# Minibinder mutations against an Ogataea 4'-phosphopantetheinyl transferase domain-containing protein

Target sequence: MSVIAVGTDLHRIGRFAAILARHGLASPHVHRLAARVLHPDRELPGFVRACQQSQLDKCTRALAHSWCVKEALYKTLDTPDQATFAMRHWYKYNHANGRPHVASDSYARHERFLVSLSHDGDYVSSVVVRAHGTN

Starting minibinder: NGEDSEEYQEEFEEFMQLLQDVLEADAQGAPKEDVILMFELLITLARMDNNKRALKVLEESFEEFMGSQ

Modelled complex:
């Protein structure tokens, strides 16, 4: 498996927590923002459920992790694919090997995007590795 | 330019609704730091979505907000 590109990003989780807590988990603003970031079928329903259950930490992590991964992912894409990019078109999932990946139904190249997240205190970092597909 | 497509216009309007949410939060007394973060998130989203109309409006609105503080 050969690597095509690597992307990284770094964020403070507490900044997302402050926005969610300030507006409230039921607020239209929180849900409008989440709908721009989270995949509508694969990610947003879990976020909405966590909001309905008043699980601020879960909502915060869902949004912050998706954002961090998708910024790192964006940096791995060629210019034409960046021009059509939207965060909500991509979703994180666990590959059969148990490791997280990101994918989009509309990204048709024979490639894989591997993901690793790390935390230290209030910081979260992501690494996305874009590689040629084939096990 | 492809920026006048129906899909592109709908995305612009979604960004304007998000901007309205930020301006309403500011008017309701949200801390300056929270308003700045909200602007920064929207600007990042518009840039990554390559929505030049939305980006221009958001950046101008952010500059106006910062100049009024």
């Amino acid at each position: 498996m050969s690597v095509i590109a690597v992307g990284t990003d770094l964020h403070r989780i507490g900044r997302f927590a402050a926005i969610l807590a300030r507006h409230g988990l039921a607020s239209p603003h929180v849900h409008r923002l989440a709908a721009r970031v989270l995949h509508p079928d694969r990610e947003l329903p879990g976020f909405v459920r966590a909001c309905q259950q008043s699980q601020l930490d879960k909502c915060t992590r869902a949004l912050a992790h998706s954002w961090c991964v998708k910024e790192a992912l964006y940096k791995t894409l060629d210019t034409p694919d960046q021009a059509t990019f939207a965060m909500r078109h991509w979703y994180k999932y666990n590959h059969a090997n148990g490791r997280p990946h990101v994918a989009s139904d509309s990204y048709a190249r024979h490639e894989r995007f591997l993901v690793s997240l790390s935390h230290d205190g209030d910081y979260v970092s992501s690494v996305v590795v874009r590689a040629h597909g084939t096990n | 330019n492809g920026e006048d497509s129906e899909e592109y216009q709908e995305e612009f309007e979604e960004f304007m609704q998000l901007l309205q949410d930020v301006l309403e939060a500011d008017a309701q007394g949200a801390p300056k730091e929270d308003v700045i973060l909200m602007f920064e998130l929207l600007i990042t989203l518009a840039r990554m979505d390559n929505n030049k109309r939305a980006l221009k409006v958001l950046e101008e609105s952010f500059e106006e907000f910062m100049g009024s503080q």

Every structure here, and every gain, loss or lack of change in binding, is computed rather than measured.

## The binder's second helix

Problem: Assume M to Q at position 48 is introduced in the binder, where the methionine rests against target residues E71, Y74, F85 and M87. Is binding predicted to drop?

Solution: Yes, it is predicted to drop sharply. The candidate cannot be placed reliably on the target, so its contacts are unknown. A polar amide probably suits this largely hydrophobic patch poorly. The starting sequence remains the working design.

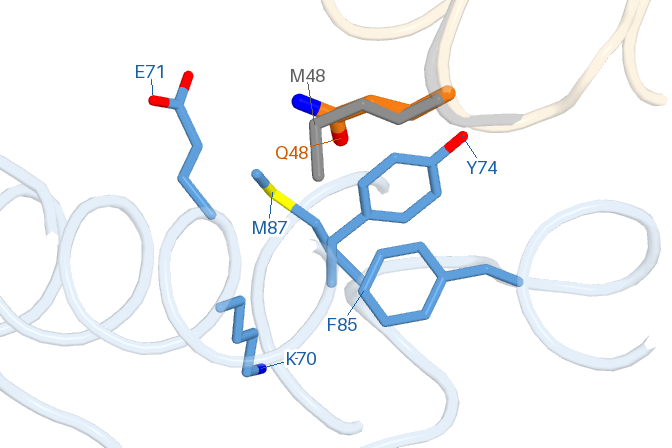
M to Q at position 48, overlaid on the earlier design's pose, with the old side chain gray, the new one orange and target K70, E71, Y74, F85 and M87 blue. Dashes in these pictures mark polar contacts in a single prediction; only those that persist from model to model count as bonds in the text.

Problem: Binder L37 lies against target R15 and I19. Does L to N at position 37 impair predicted binding?

Solution: No, it improves predicted binding. N37 leaves I19 but stays against R15, hydrogen bonding to its backbone and side chain. These bonds plausibly outweigh the losses, which include binder F15 parting from target R36 and binder P31 from target R22. The candidate becomes the working design.

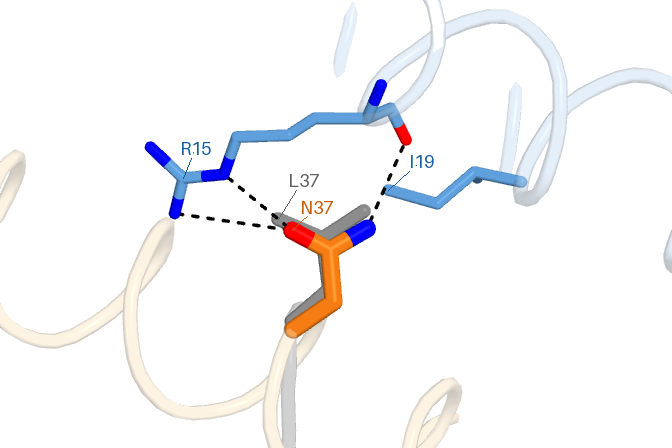
L to N at position 37, with target R15 and I19.

Problem: Binder D49 forms a salt bridge with target R36 and touches target A86. Does D to T at position 49 hurt predicted binding?

Solution: Yes, predicted binding suffers. T49 only grazes target R36, A83, F85 and A86. Neutral threonine cannot supply a countercharge for the arginine, which is the likely cost. D49 stays.

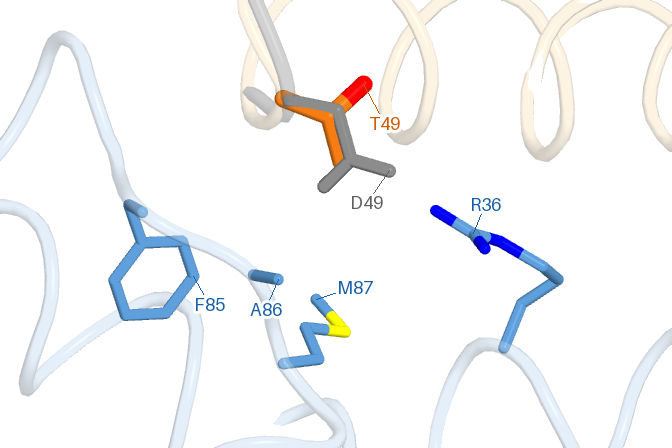
D to T at position 49, with target R36, F85, A86 and M87.

Problem: Binder M48 sits among target E71, Y74, F85 and M87. Is the binder expected to bind better with M to V at position 48?

Solution: No, it is expected to bind far worse. V48 keeps Y74 and F85 but loses E71 and M87, while binder F15 regains target R36. Valine is hydrophobic but short and branched, which suggests that this site also needs reach. M48 stays.

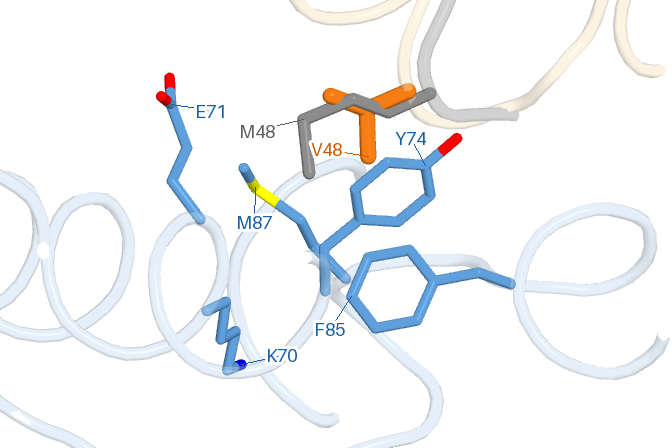
M to V at position 48, with target K70, E71, Y74, F85 and M87.

## Across the face of the first and second helices

Problem: In the working design, E11 on the binder's first helix leans on target R36. Assume E to W at position 11 is introduced. Is binding predicted to drop?

Solution: Yes, it is predicted to drop. W11 also lies against R36, so the contacts do not explain the result. Removing a negative charge near the target's arginines may contribute. E11 is retained.

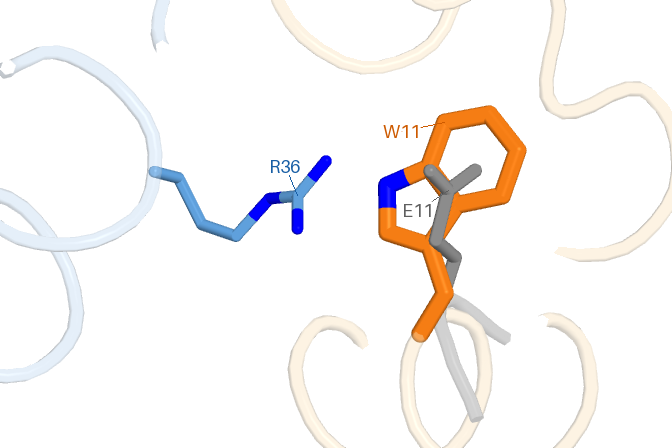
E to W at position 11, with target R36.

Problem: M38, on the binder's second helix, touches target I19, H23 and H29. Does M to Y at position 38 impair modelled binding?

Solution: No, modelled binding is left about intact. Y38 holds I19 and H23 but not H29. The ring may offer roughly as much useful surface as methionine does. The working design keeps M38.

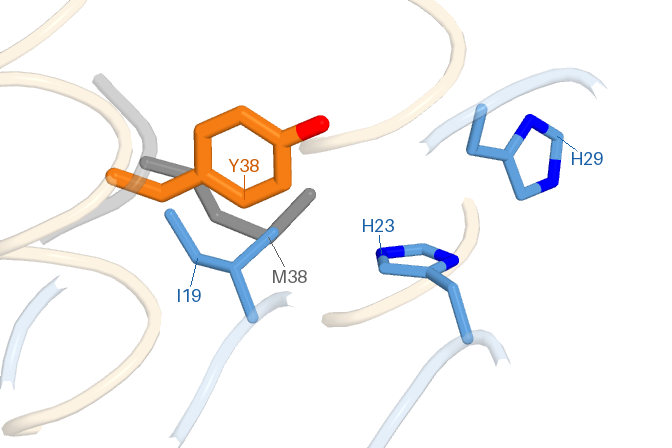
M to Y at position 38, with target I19, H23 and H29.

Problem: With N37 now in the binder, M48 still contacts target E71, Y74, F85 and M87. Does M to Q at position 48 hurt predicted binding in this setting?

Solution: Yes, it hurts predicted binding. Q48 hydrogen bonds to E71 and rests on Y74 and F85 but loses M87, while binder F15 regains target R36. Glutamine is about as long as methionine, so nonpolar character appears to matter alongside reach. The mutation is discarded.

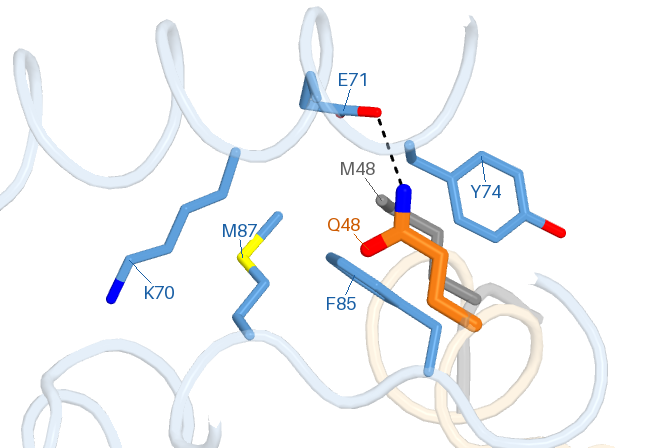
M to Q at position 48, with target K70, E71, Y74, F85 and M87.

Problem: A25, on the binder's first helix, just brushes target R22. Is the binder predicted to bind better with A to L at position 25?

Solution: No, the prediction is about the same. L25 reaches target R22 and H23, and binder F15 and P31 regain target R36 and R22, respectively. Binder M38 loses H23, however, so the changes may offset one another. A25 stays.

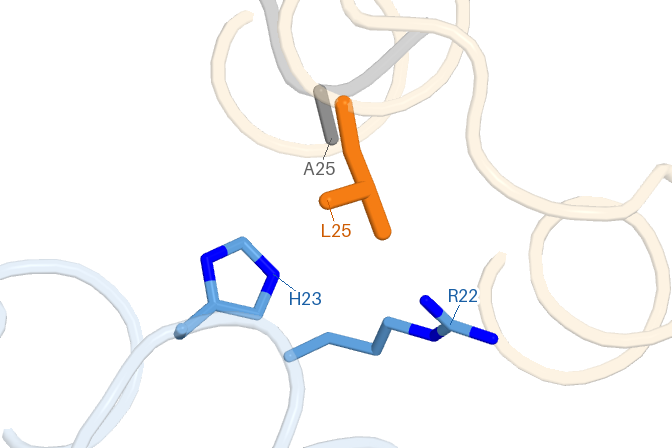
A to L at position 25, with target R22 and H23.

Problem: L45, on the binder's second helix, nestles against target V37, W67 and M87. Assume L to M at position 45 is introduced. Is binding predicted to drop?

Solution: No, it is predicted to rise. M45 keeps only W67 of those partners, and binder F15 returns to target R36. The contacts do not readily explain the gain, though a flexible, unbranched chain may settle more comfortably against the tryptophan. M45 joins N37 in the working design.

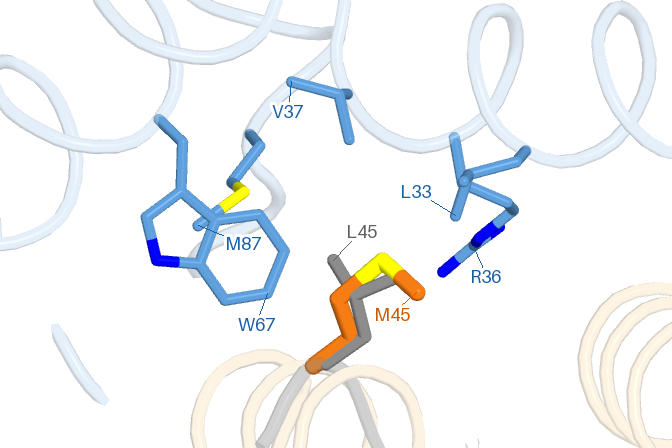
L to M at position 45, with target L33, R36, V37, W67 and M87.

Problem: Binder N37 lies against target R15 and hydrogen bonds to its backbone and side chain. Does N to F at position 37 impair computed binding?

Solution: No, computed binding improves. F37 gives up the hydrogen bonds and spreads across target R15, F16 and I19. Binder T44 gains target E71, while binder L41 loses R15. Asparagine seems to improve on leucine through polar bonds, and a broad ring covering the neighboring hydrophobic surface is apparently worth more still. The working design now carries F37 and M45.

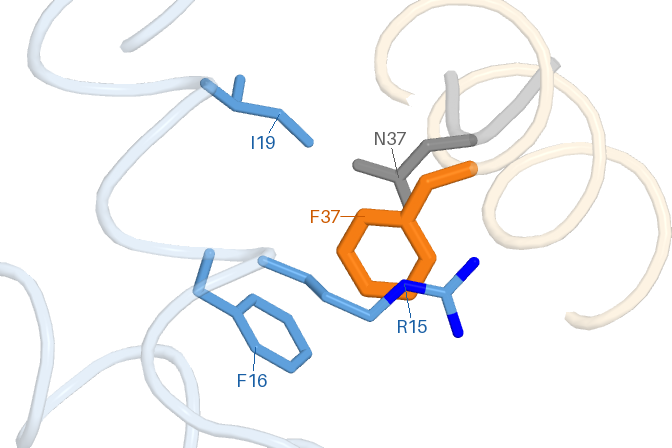
N to F at position 37, with target R15, F16 and I19.

## The third helix and the surface around target L33 and R36

Problem: K52, on the binder's third helix, has no lasting contact with the target. Does K to T at position 52 hurt predicted binding?

Solution: No, predicted binding is essentially unchanged. T52 finds no partner either, which probably explains why losing the charge matters so little. K52 stays.

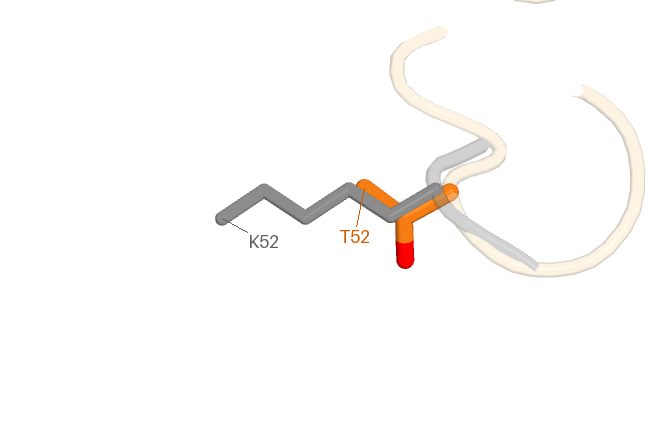
K to T at position 52, with no target residue near enough to draw.

Problem: The neighboring binder residue, R53, also lacks a stable target partner. Is the binder expected to bind better with R to K at position 53?

Solution: No, it is expected to bind about as well. K53 preserves the positive charge and forms no steady contact, so the interface presumably feels little difference. R53 stays.

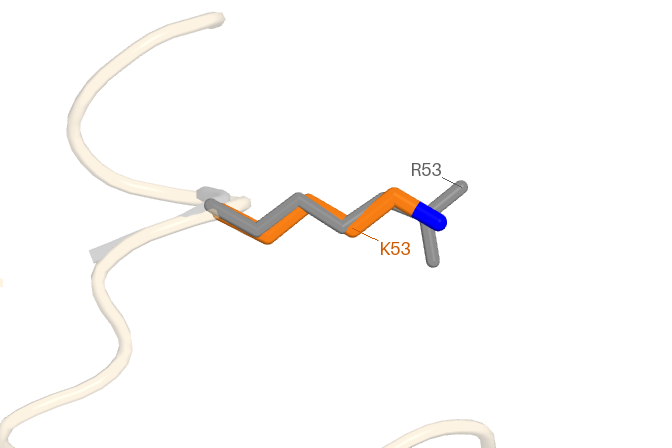
R to K at position 53, with no target residue near enough to draw.

Problem: L41, on the binder's second helix, presses against target F16 and W67. Assume L to M at position 41 is introduced. Is binding predicted to drop?

Solution: No, it is predicted to stay level. M41 keeps those aromatic partners and adds target L33, and a backbone hydrogen bond links binder G29 with target R22. The additions bring no clear benefit, perhaps because leucine already fills the site adequately. L41 is retained.

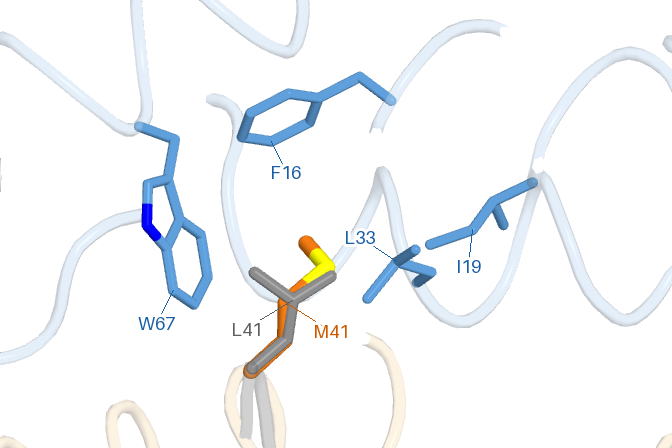
L to M at position 41, with target F16, I19, L33 and W67.

Problem: L18, on the binder's first helix, fits against target R32, L33 and R36. Does L to N at position 18 impair modelled binding?

Solution: Yes, modelled binding is impaired. N18 keeps only R36, and binder M38 loses target H23. Arginine has a nonpolar stem below its charged tip, and leucine probably covers those stems and L33 better than a polar amide can. L18 stays.

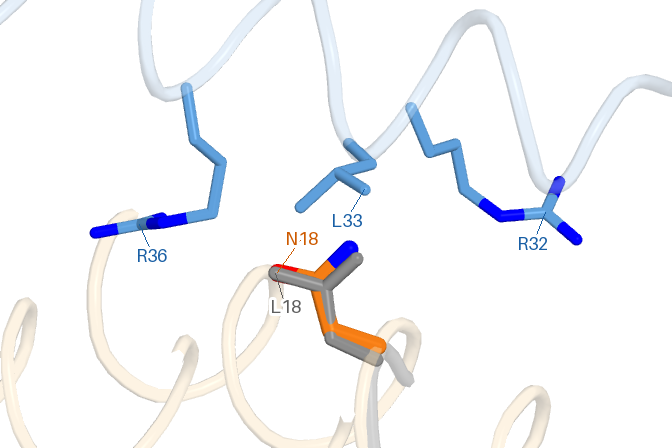
L to N at position 18, with target R32, L33 and R36.

Problem: E64, on the binder's third helix, makes no persistent contact with the target. Does E to A at position 64 hurt predicted binding?

Solution: No, the prediction hardly moves. A64 does not engage the target either, and alanine suits helices, so the fold is probably undisturbed. The working design keeps E64.

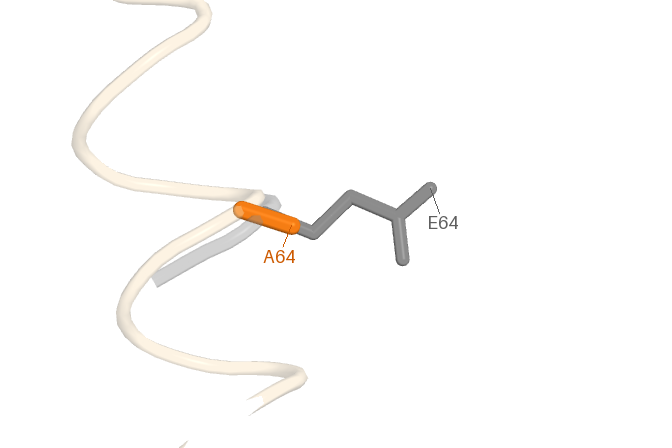
E to A at position 64, with no target residue near enough to draw.

Problem: Binder L41 touches the rings of target F16 and W67. Is the binder predicted to bind better with L to N at position 41?

Solution: No, it is predicted to bind far worse. N41 keeps W67 but loses F16. Binder L18 parts from target R36, and binder E40 loses its salt bridge to target R15, although binder M38 and M45 pick up target H29 and L33, respectively. Since methionine is tolerated here, the likely trouble is a polar group in a hydrophobic site. L41 stays.

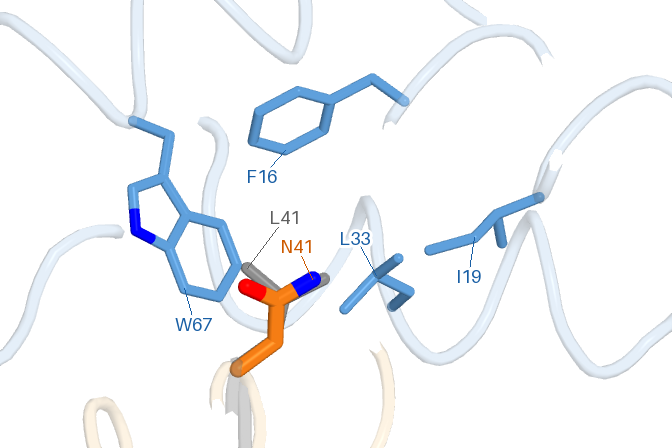
L to N at position 41, with target F16, I19, L33 and W67.

Problem: E14, on the binder's first helix, forms salt bridges with target R36 and R88. Assume E to Q at position 14 is introduced. Is binding predicted to drop?

Solution: No, it is predicted to stay level. Q14 hydrogen bonds to R36, and binder E11 forms a salt bridge with that same arginine, which may make up for the missing charge. E14 is retained.

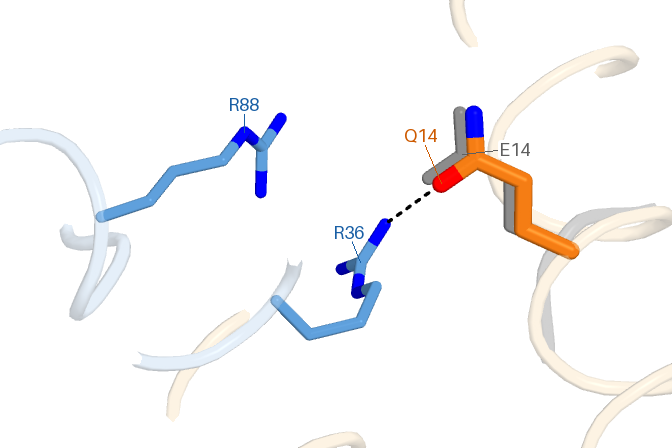
E to Q at position 14, with target R36 and R88.

## The whole interface

The best design overall carries L to F at position 37, reached by way of asparagine, and L to M at position 45. It is predicted to bind far better than the starting design, and its interface is modelled with confidence.

Final sequence: NGEDSEEYQEEFEEFMQLLQDVLEADAQGAPKEDVIFMFELLITMARMDNNKRALKVLEESFEEFMGSQ

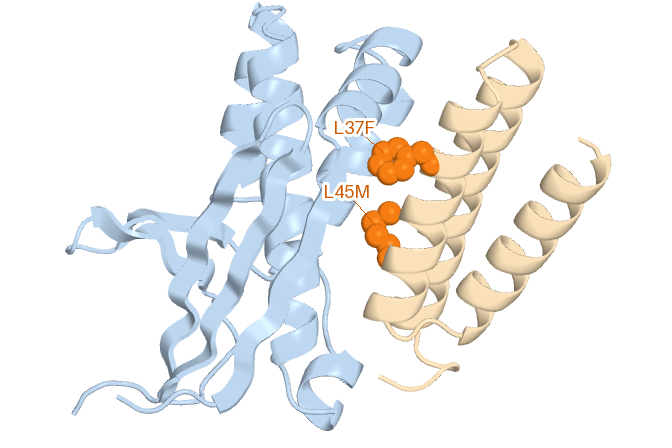
The final complex, with the target pale blue, the binder pale orange and the changed side chains, F37 and M45, as orange spheres.

## What this target wants from a binder

The predictions favor a hydrophobic stripe along the binder's second helix. Position 37 does best with phenylalanine across target R15, F16 and I19. Position 41 accepts leucine or methionine against target F16 and W67. Position 45 prefers methionine to leucine, and in the final model it touches target R36 and W67. Position 48 favors the long, nonpolar methionine against target E71, Y74, F85 and M87. On the first helix, L18 extends this surface over target R32, L33 and R36.

Around the stripe, the models pair binder acids with target arginines: E14 with R36 and R88, D21 with R32, D34 with R22, E40 with R15, and D49 with R36. Aspartate is favored over threonine at position 49, whereas position 14 tolerates glutamine. The other pairs are untested.

The predictions argue against polar amides at binder positions 18, 41 and 48, a short branched side chain at 48, and tryptophan in place of E11. Larger side chains at 25 and 38 bring no clear predicted gain, nor do the mutations tried on the third helix.